The target is a GSKIP domain-containing protein from Digenea.

Target sequence: MDAPIVSDGLSELNRSPEDDDNKLCSVEAEAAIKEVAFGVKHIVRASDSLPYTDSLAYLNVTTLEDKKMCIEISARGFCPVGEEYDKVTDNAQESEYYETIYALLSARSTLFRDQFSRRLCDRLEALKDPDPSG

Starting nanobody, numbered sequentially along the chain: EVQLVESGGGLVQAGGSLRLSCAASGFTISRYLTTWYRQAPGKEREWVAAIFSKEIIIYADSVKGRFTISRDNSKNTVYLQMNSLKPEDTAVYYCNVQRLGFGSLGPPYWGQGTQVTVSS

Modelled complex:
Amino acid sequence: MDAPIVSDGLSELNRSPEDDDNKLCSVEAEAAIKEVAFGVKHIVRASDSLPYTDSLAYLNVTTLEDKKMCIEISARGFCPVGEEYDKVTDNAQESEYYETIYALLSARSTLFRDQFSRRLCDRLEALKDPDPSG
Amino acid sequence: EVQLVESGGGLVQAGGSLRLSCAASGFTISRYLTTWYRQAPGKEREWVAAIFSKEIIIYADSVKGRFTISRDNSKNTVYLQMNSLKPEDTAVYYCNVQRLGFGSLGPPYWGQGTQVTVSS
């Protein structure tokens, strides 16, 4: 990429929440399932009794520590709303919202954080700038 | 306009400290993996520290315990606090951002760099 890298790369860097919010919550849920499978025992769509729509989706996770959780995905981000599959607790809205599933799982699962951090280290080592000239 | 601007470099004696800043404008830095790289003369560029969130912070072995990366979202800025500096830390330090998306890193965007020189 030559000069367009500045403008094309700037377009990716200059994404507003509205631009990213065009992604559907159910699509983000499906992507999350694939993305974090390496670092959990189990991750699946929650029960059909919970929403799985453009604006709201739920996932069930069992961490490598054998802890279960139910995760809500909405325009506000990712929120751990319960400690059992398919259960949203009465005080779920008091839980912290995370910008990504990686941040949520890294906060709630030490084993996930360690494995994800190792993957990042490996990728940073492999990402020597093939054209570092300035 | 979108910019990454590094600052805080300079000349310091061994054992001293410096704090580097990577200020972003035109985009929200907290949505990106931010990595400090460094490049000494005649050497390949190497990563030293990266932050994605307060839970996802990593350091190269050569700087663990001496460097601390942090982010202030209200100022849209990532910092690298460098303590116990050694002459081997002499390099141009670059801020790099990449979108973290679904098992891959997006295209890198680099700042212009800031010189750090550690005298013995």

All structures and changes in binding described here are computational predictions, not experimental observations.

The first mutant combines Gly26 to Phe and Ser53 to Ala, and its predicted target engagement is comparable to that of the starting design, which remains the incumbent. Ala53 in CDR2 settles against target Ala103, but the ring of Phe26 in CDR1 only grazes target Glu18. The nanobody shifts, exchanging contacts around target Leu13 for others at Pro17 and Glu18.

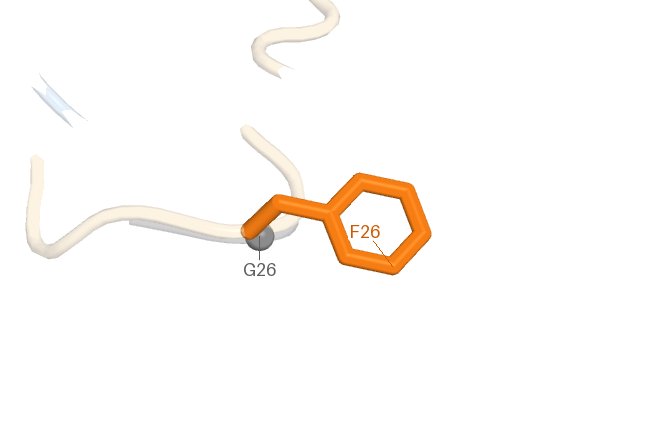
Gly26 to Phe, with the old binder overlaid on the new pose, the old residue gray and the new orange; no target residue (blue in the close-ups) is near enough to be drawn. These views use one predicted model apiece and draw its polar contacts as dashes; the discussion ignores those that don't recur across predictions.

As a result of Thr35 to Arg and Leu100 to Ile, predicted affinity decreases. Arg35 in CDR1 still meets target Leu124, though it brings a charge to a nonpolar contact. In CDR3, Ile100 only brushes target Tyr102 and Phe116, against which leucine packed. Either substitution could be responsible.

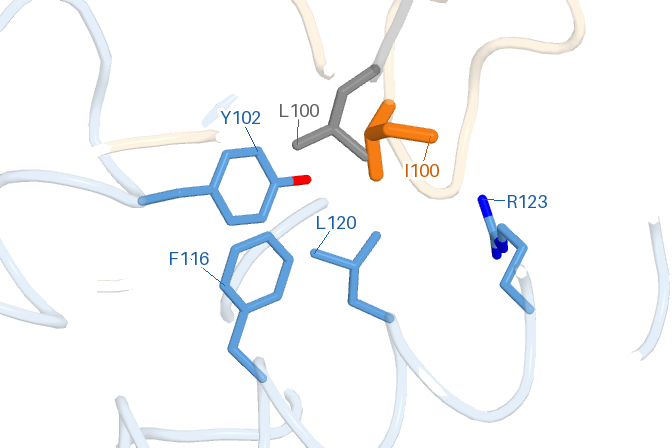
Leu100 to Ile, with target Tyr102, Phe116, Leu120 and Arg123.

The model estimates that Ala50 to Leu with Gln98 to Ile leaves binding essentially unchanged. The longer Leu50 in CDR2 rests on target Leu124, but binder Ile58 loses that residue and Leu120, so one hydrophobic contact may simply replace another. Ile98 in CDR3 stays marginal, like the glutamine.

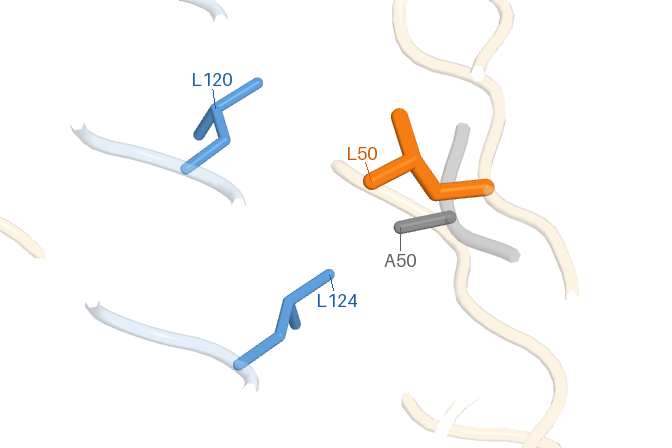
Ala50 to Leu, with target Leu120 and Leu124.

The CDR2 mutant carrying Phe52 to Leu, Lys54 to Arg and Glu55 to Val is predicted to bind about as well as the incumbent. Residue 52 moves from target Thr100 to Phe116, and residue 54 still has no stable partner. Val55 retains the contacts with target Ser106 and Ala107, suggesting that they do not require a charge.

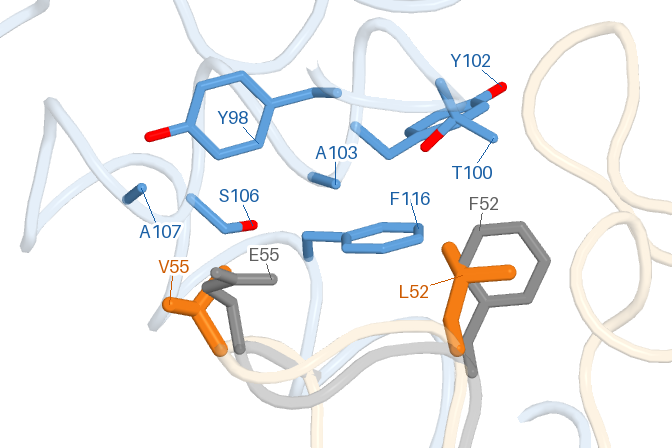
Glu55 to Val and Phe52 to Leu, with target Thr100, Tyr102, Ser106, Ala107 and Phe116.

Leu100 to Val, on its own, is expected to strengthen binding, and this mutant becomes the incumbent. Valine keeps the hydrophobic contact with target Tyr102 and Phe116, while binder Val2 and Phe27 move from target Leu13 toward Pro17. The shorter side chain may let the nanobody seat differently, although the contacts do not establish the cause.

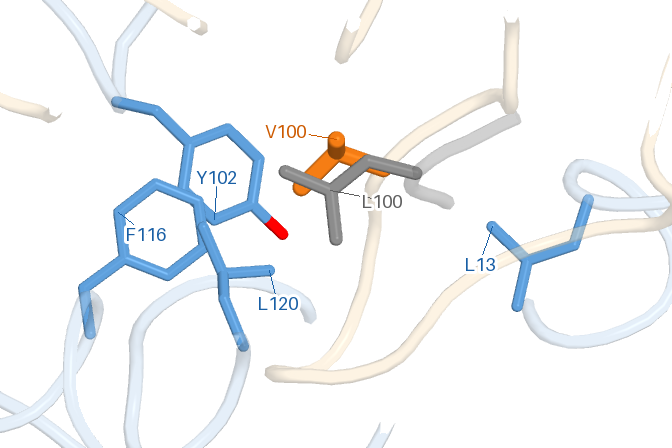
Leu100 to Val, with target Leu13, Tyr102, Phe116 and Leu120.

With Val100 to His and Ser104 to Leu, predicted engagement is reduced relative to the incumbent. The more polar histidine loses target Phe116 and scarcely reaches Tyr102. Leu104 in CDR3 gains target Glu35, but the nanobody shifts and its Arg99 releases target Leu13 and Arg15. Poorer packing at position 100 is a plausible contributor.

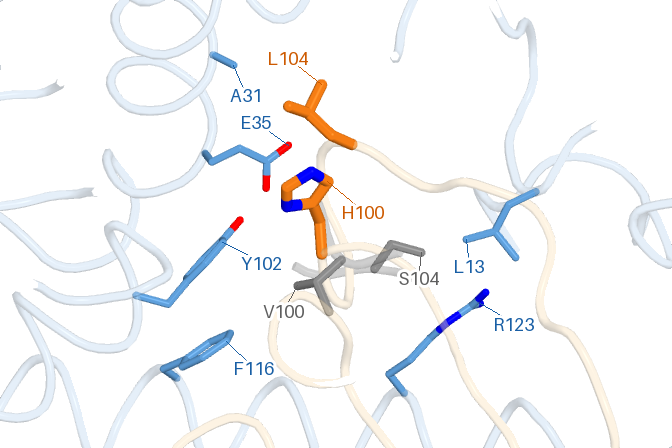
Val100 to His and Ser104 to Leu, with target Glu35, Tyr102, Phe116 and Arg123.

Following Leu33 to Ile in CDR1, computed affinity holds. Both isomers lie against target Leu120, which appears to accept either hydrophobic shape. New hydrogen bonds from CDR3 to target Arg123 accompany lost contacts at Gly9, Leu13 and Pro17.

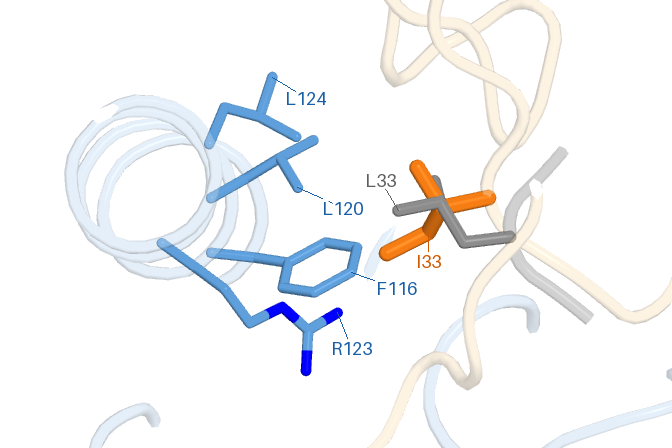
Leu33 to Ile, with target Phe116, Leu120, Arg123 and Leu124.

The model estimates that Arg31 to Val with Leu33 to Asp greatly diminishes binding. No reliable complex emerges, so new contacts cannot be assigned. Arg31 in CDR1 was only loosely associated with target Glu28 and Glu99, whereas Leu33 covered target Leu120. A carboxylate against that leucine would be costly to desolvate, though neither substitution is tested alone.

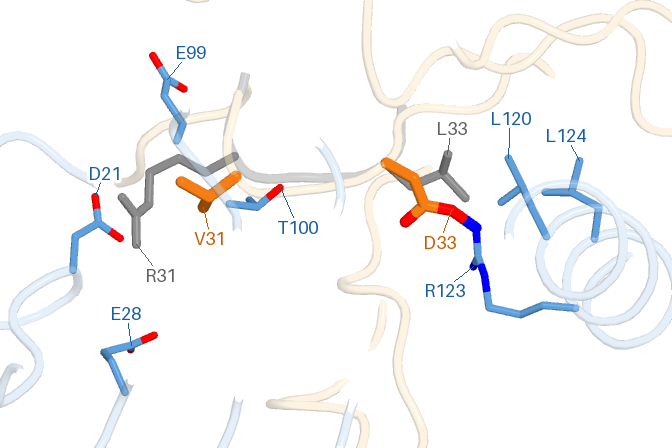
Arg31 to Val and Leu33 to Asp, with target Glu28, Glu99, Leu120 and Leu124.

The mutant with Arg31 to Gly and Thr35 to Ile is predicted to be about as good a binder as the incumbent. Gly31 hydrogen-bonds to target Glu99 through its backbone, and Ile35 preserves the nonpolar contact with target Leu124. Arg31 thus seems dispensable here, which casts further suspicion on Asp33 in the preceding mutant.

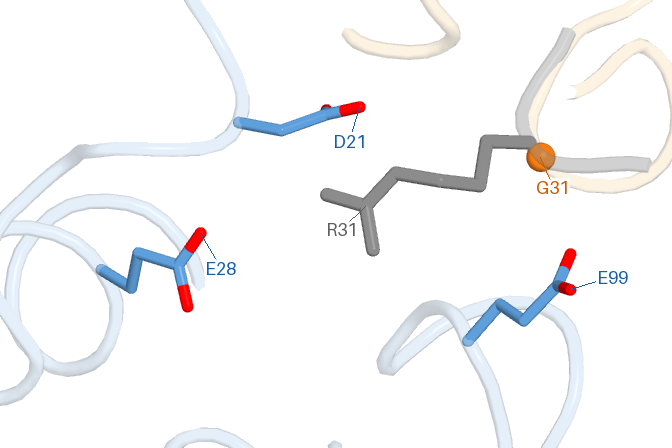
Arg31 to Gly, with target Asp21, Glu28 and Glu99.

Gln98 to Leu with Val100 to Tyr is expected to leave binding much as it is. Leu98 now packs against target Leu127, and Tyr100 keeps target Tyr102 and Phe116 while adding Leu120. This site can evidently accommodate a large ring, but with contacts lost elsewhere there is no net gain.

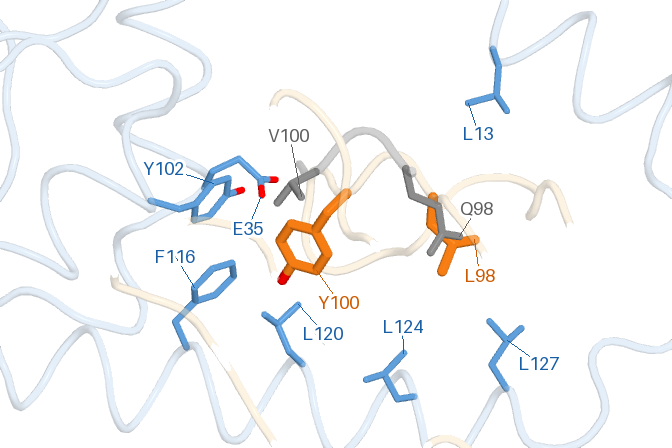
Val100 to Tyr and Gln98 to Leu, with target Tyr102, Phe116, Leu120 and Leu127.

For Gly101 to Ile with Tyr109 to Phe, both in CDR3, predicted engagement is comparable to the incumbent's. Ile101 remains at the fringe of target Glu35 and Tyr102. Lacking the hydroxyl, Phe109 leaves target Ser16 and Pro17 for the less polar Gly9, Leu10 and Leu13, apparently an even exchange.

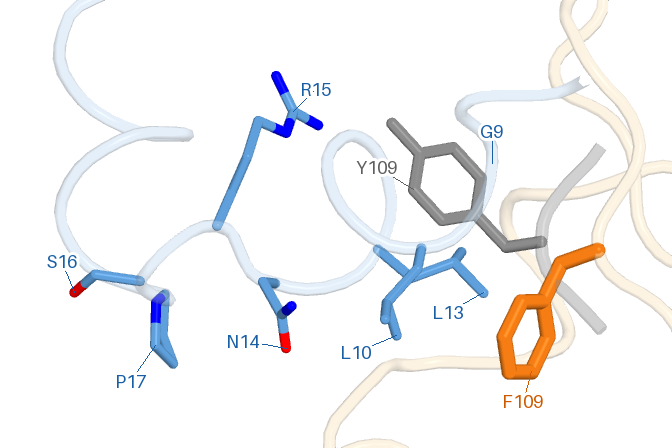
Tyr109 to Phe, with target Gly9, Leu10, Leu13, Ser16 and Pro17.

As a result of Ser30 to Val and Gly101 to Ser, predicted affinity increases, and both substitutions are carried forward. Val30 in CDR1 packs against target Glu99 where serine made a hydrogen bond, and framework Asn73 now supplies that bond. Ser101 makes little contact itself, but the backbone of neighboring Phe102 gains a hydrogen bond to target Glu35. The credit cannot be divided between the substitutions.

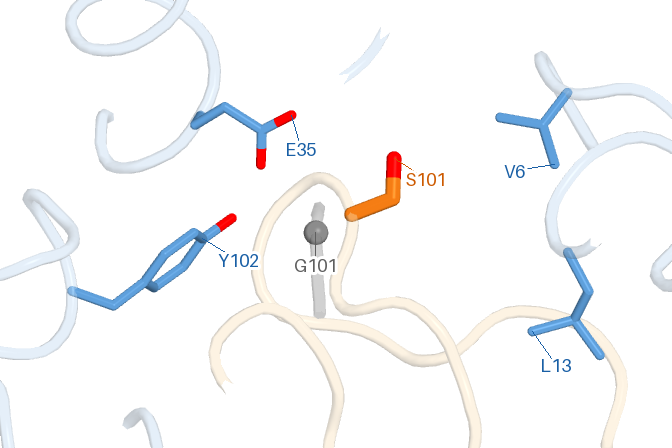
Gly101 to Ser, with target Val6, Leu13, Glu35 and Tyr102.

The model estimates that Ile58 to Val in CDR2 diminishes binding. One methyl group shorter, the side chain keeps target Cys121 and gains Ser117 but loses Leu120. The backbone bond from binder Phe102 to target Glu35 also disappears. Isoleucine's reach along this hydrophobic helix face probably matters.

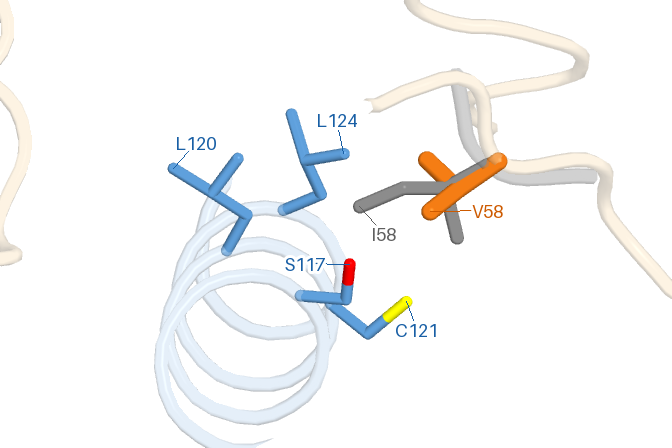
Ile58 to Val, with target Ser117, Leu120, Cys121 and Leu124.

The mutant combining Ile56 to Leu, Ser104 to Lys and Pro107 to Ala is predicted to be a worse binder than the incumbent. Leu56 in CDR2 keeps target Phe116 but trades Ser106 and Arg113 for Ser117 and Leu120. Lys104 forfeits serine's hydrogen bond to target Arg123, whose positive charge may repel it. Ala107 hardly engages the target, though removing proline could loosen CDR3.

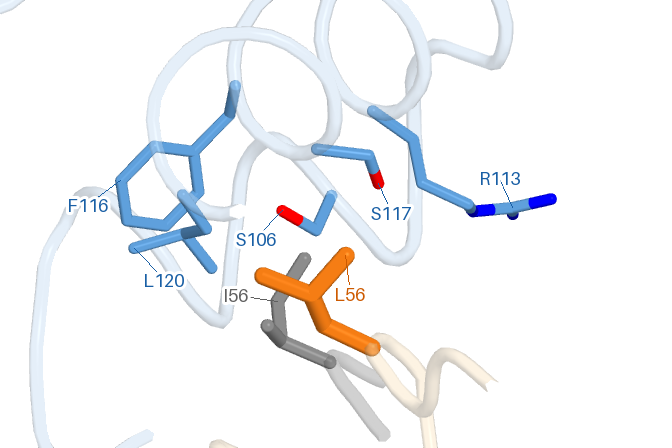
Ile56 to Leu, with target Ser106, Arg113, Phe116, Ser117 and Leu120.

Together, Ile29 to Phe, Ser101 to Arg and Phe102 to Leu are expected to strengthen binding, and all pass into the new incumbent. Leu102 keeps the packing against target Lys34 and Glu35, and binder Gly103 gains a hydrogen bond to the Glu35 backbone, perhaps reflecting a better-seated loop. Residue 29 in CDR1 has no lasting target contact before or after, and Arg101 lies near the like-charged target Arg15, so neither offers a direct explanation.

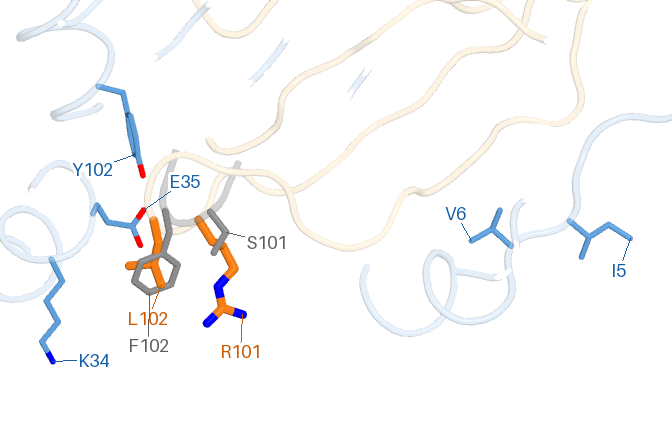
Phe102 to Leu and Ser101 to Arg, with target Val6, Lys34, Glu35 and Tyr102.

With Arg101 to Tyr, predicted engagement is comparable to the incumbent's. The close approach of like charges at target Arg15 disappears, but tyrosine merely skims target Glu35 and Tyr102. Arginine is retained, although it seems unnecessary for the preceding gain.

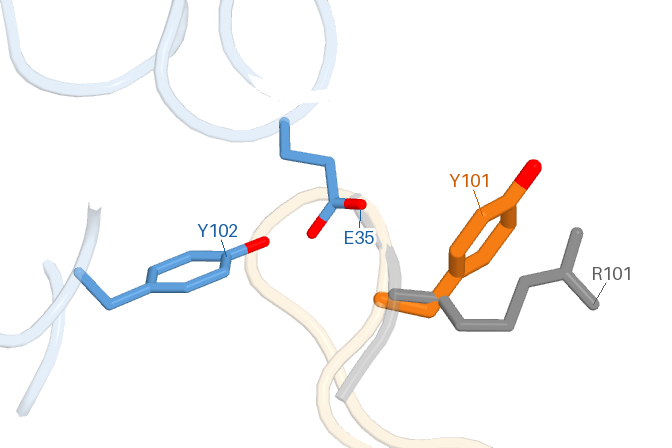
Arg101 to Tyr, with target Glu35 and Tyr102.

After Gly26 to Lys, Leu102 to Ile and Gly103 to Thr, computed affinity falls sharply. Lys26 finds no steady partner. Ile102 still rests on target Lys34 and Glu35, but residues 102 and 103 lose their backbone hydrogen bonds to target Glu35, Tyr102 and Arg119. Thr103 bonds to target Arg123 instead, and Ser104 no longer does. Adjacent β-branched residues may prevent the loop conformation that leucine and glycine allowed.

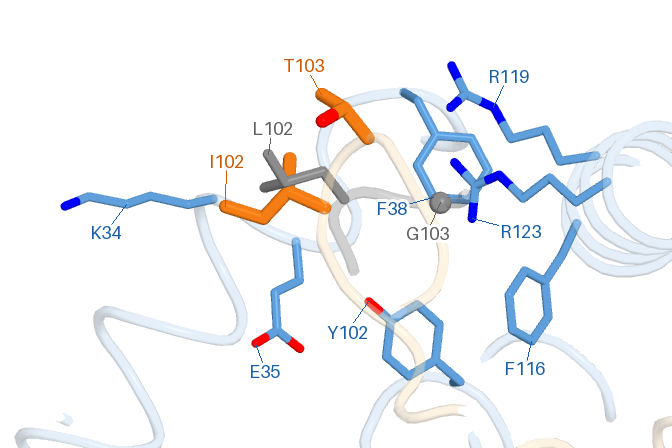
Leu102 to Ile and Gly103 to Thr, with target Lys34, Glu35, Tyr102, Arg119 and Arg123.

The model estimates that Thr35 to Pro with Pro108 to Asn diminishes binding. Pro35 still meets target Leu124 but may distort its β-strand, while polar Asn108 in CDR3 largely gives up proline's packing on target Leu127. The nanobody shifts, gaining a salt bridge to target Lys128 but losing the bonds from its Arg71 and Asn73 to target Glu99.

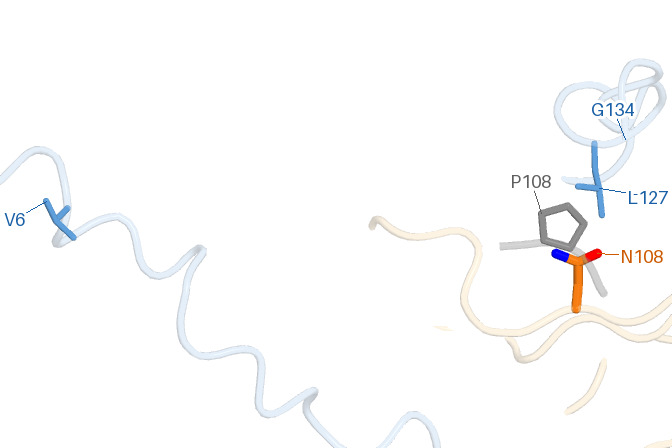
Pro108 to Asn, with target Val6, Leu127 and Gly134.

The best design overall carries Ile29 to Phe, Ser30 to Val, Leu100 to Val, Gly101 to Arg and Phe102 to Leu. It is predicted to bind far better than the starting nanobody, with a confidently modelled interface.

Final sequence: EVQLVESGGGLVQAGGSLRLSCAASGFTFVRYLTTWYRQAPGKEREWVAAIFSKEIIIYADSVKGRFTISRDNSKNTVYLQMNSLKPEDTAVYYCNVQRVRLGSLGPPYWGQGTQVTVSS

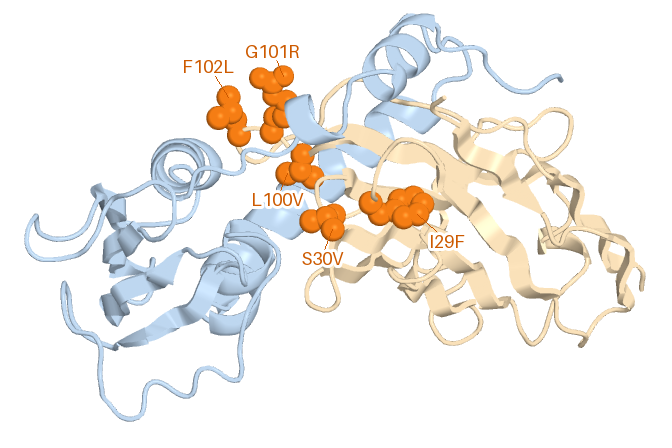
The final complex, with the target pale blue, the binder pale orange and side chains that differ from the start as orange spheres.

The predictions favor hydrophobic coverage of the target helix bearing Phe116, Leu120, Cys121, Leu124 and Leu127. On the binder, this means leucine or isoleucine at 33, threonine or isoleucine at 35, isoleucine at 56 and 58, and proline at 108. Val100 suits target Tyr102 and Phe116, while Leu102, Gly103 and Ser104 support hydrogen bonds to target Glu35, Tyr102, Arg119 and Arg123, mostly through the loop backbone. Around this core, binder Tyr109 covers target Leu13, Arg99 pairs with target Asp20, and Val30, Arg71 and Asn73 engage target Glu99. Binder position 101 accepts varied side chains.

The predictions disfavor shortening binder Ile58. Less certainly, because these substitutions come in combination, they argue against charge at 33 or 35, proline at 35, isoleucine or histidine at 100, β-branching at 102 and 103, long side chains at 104 and a polar residue at 108.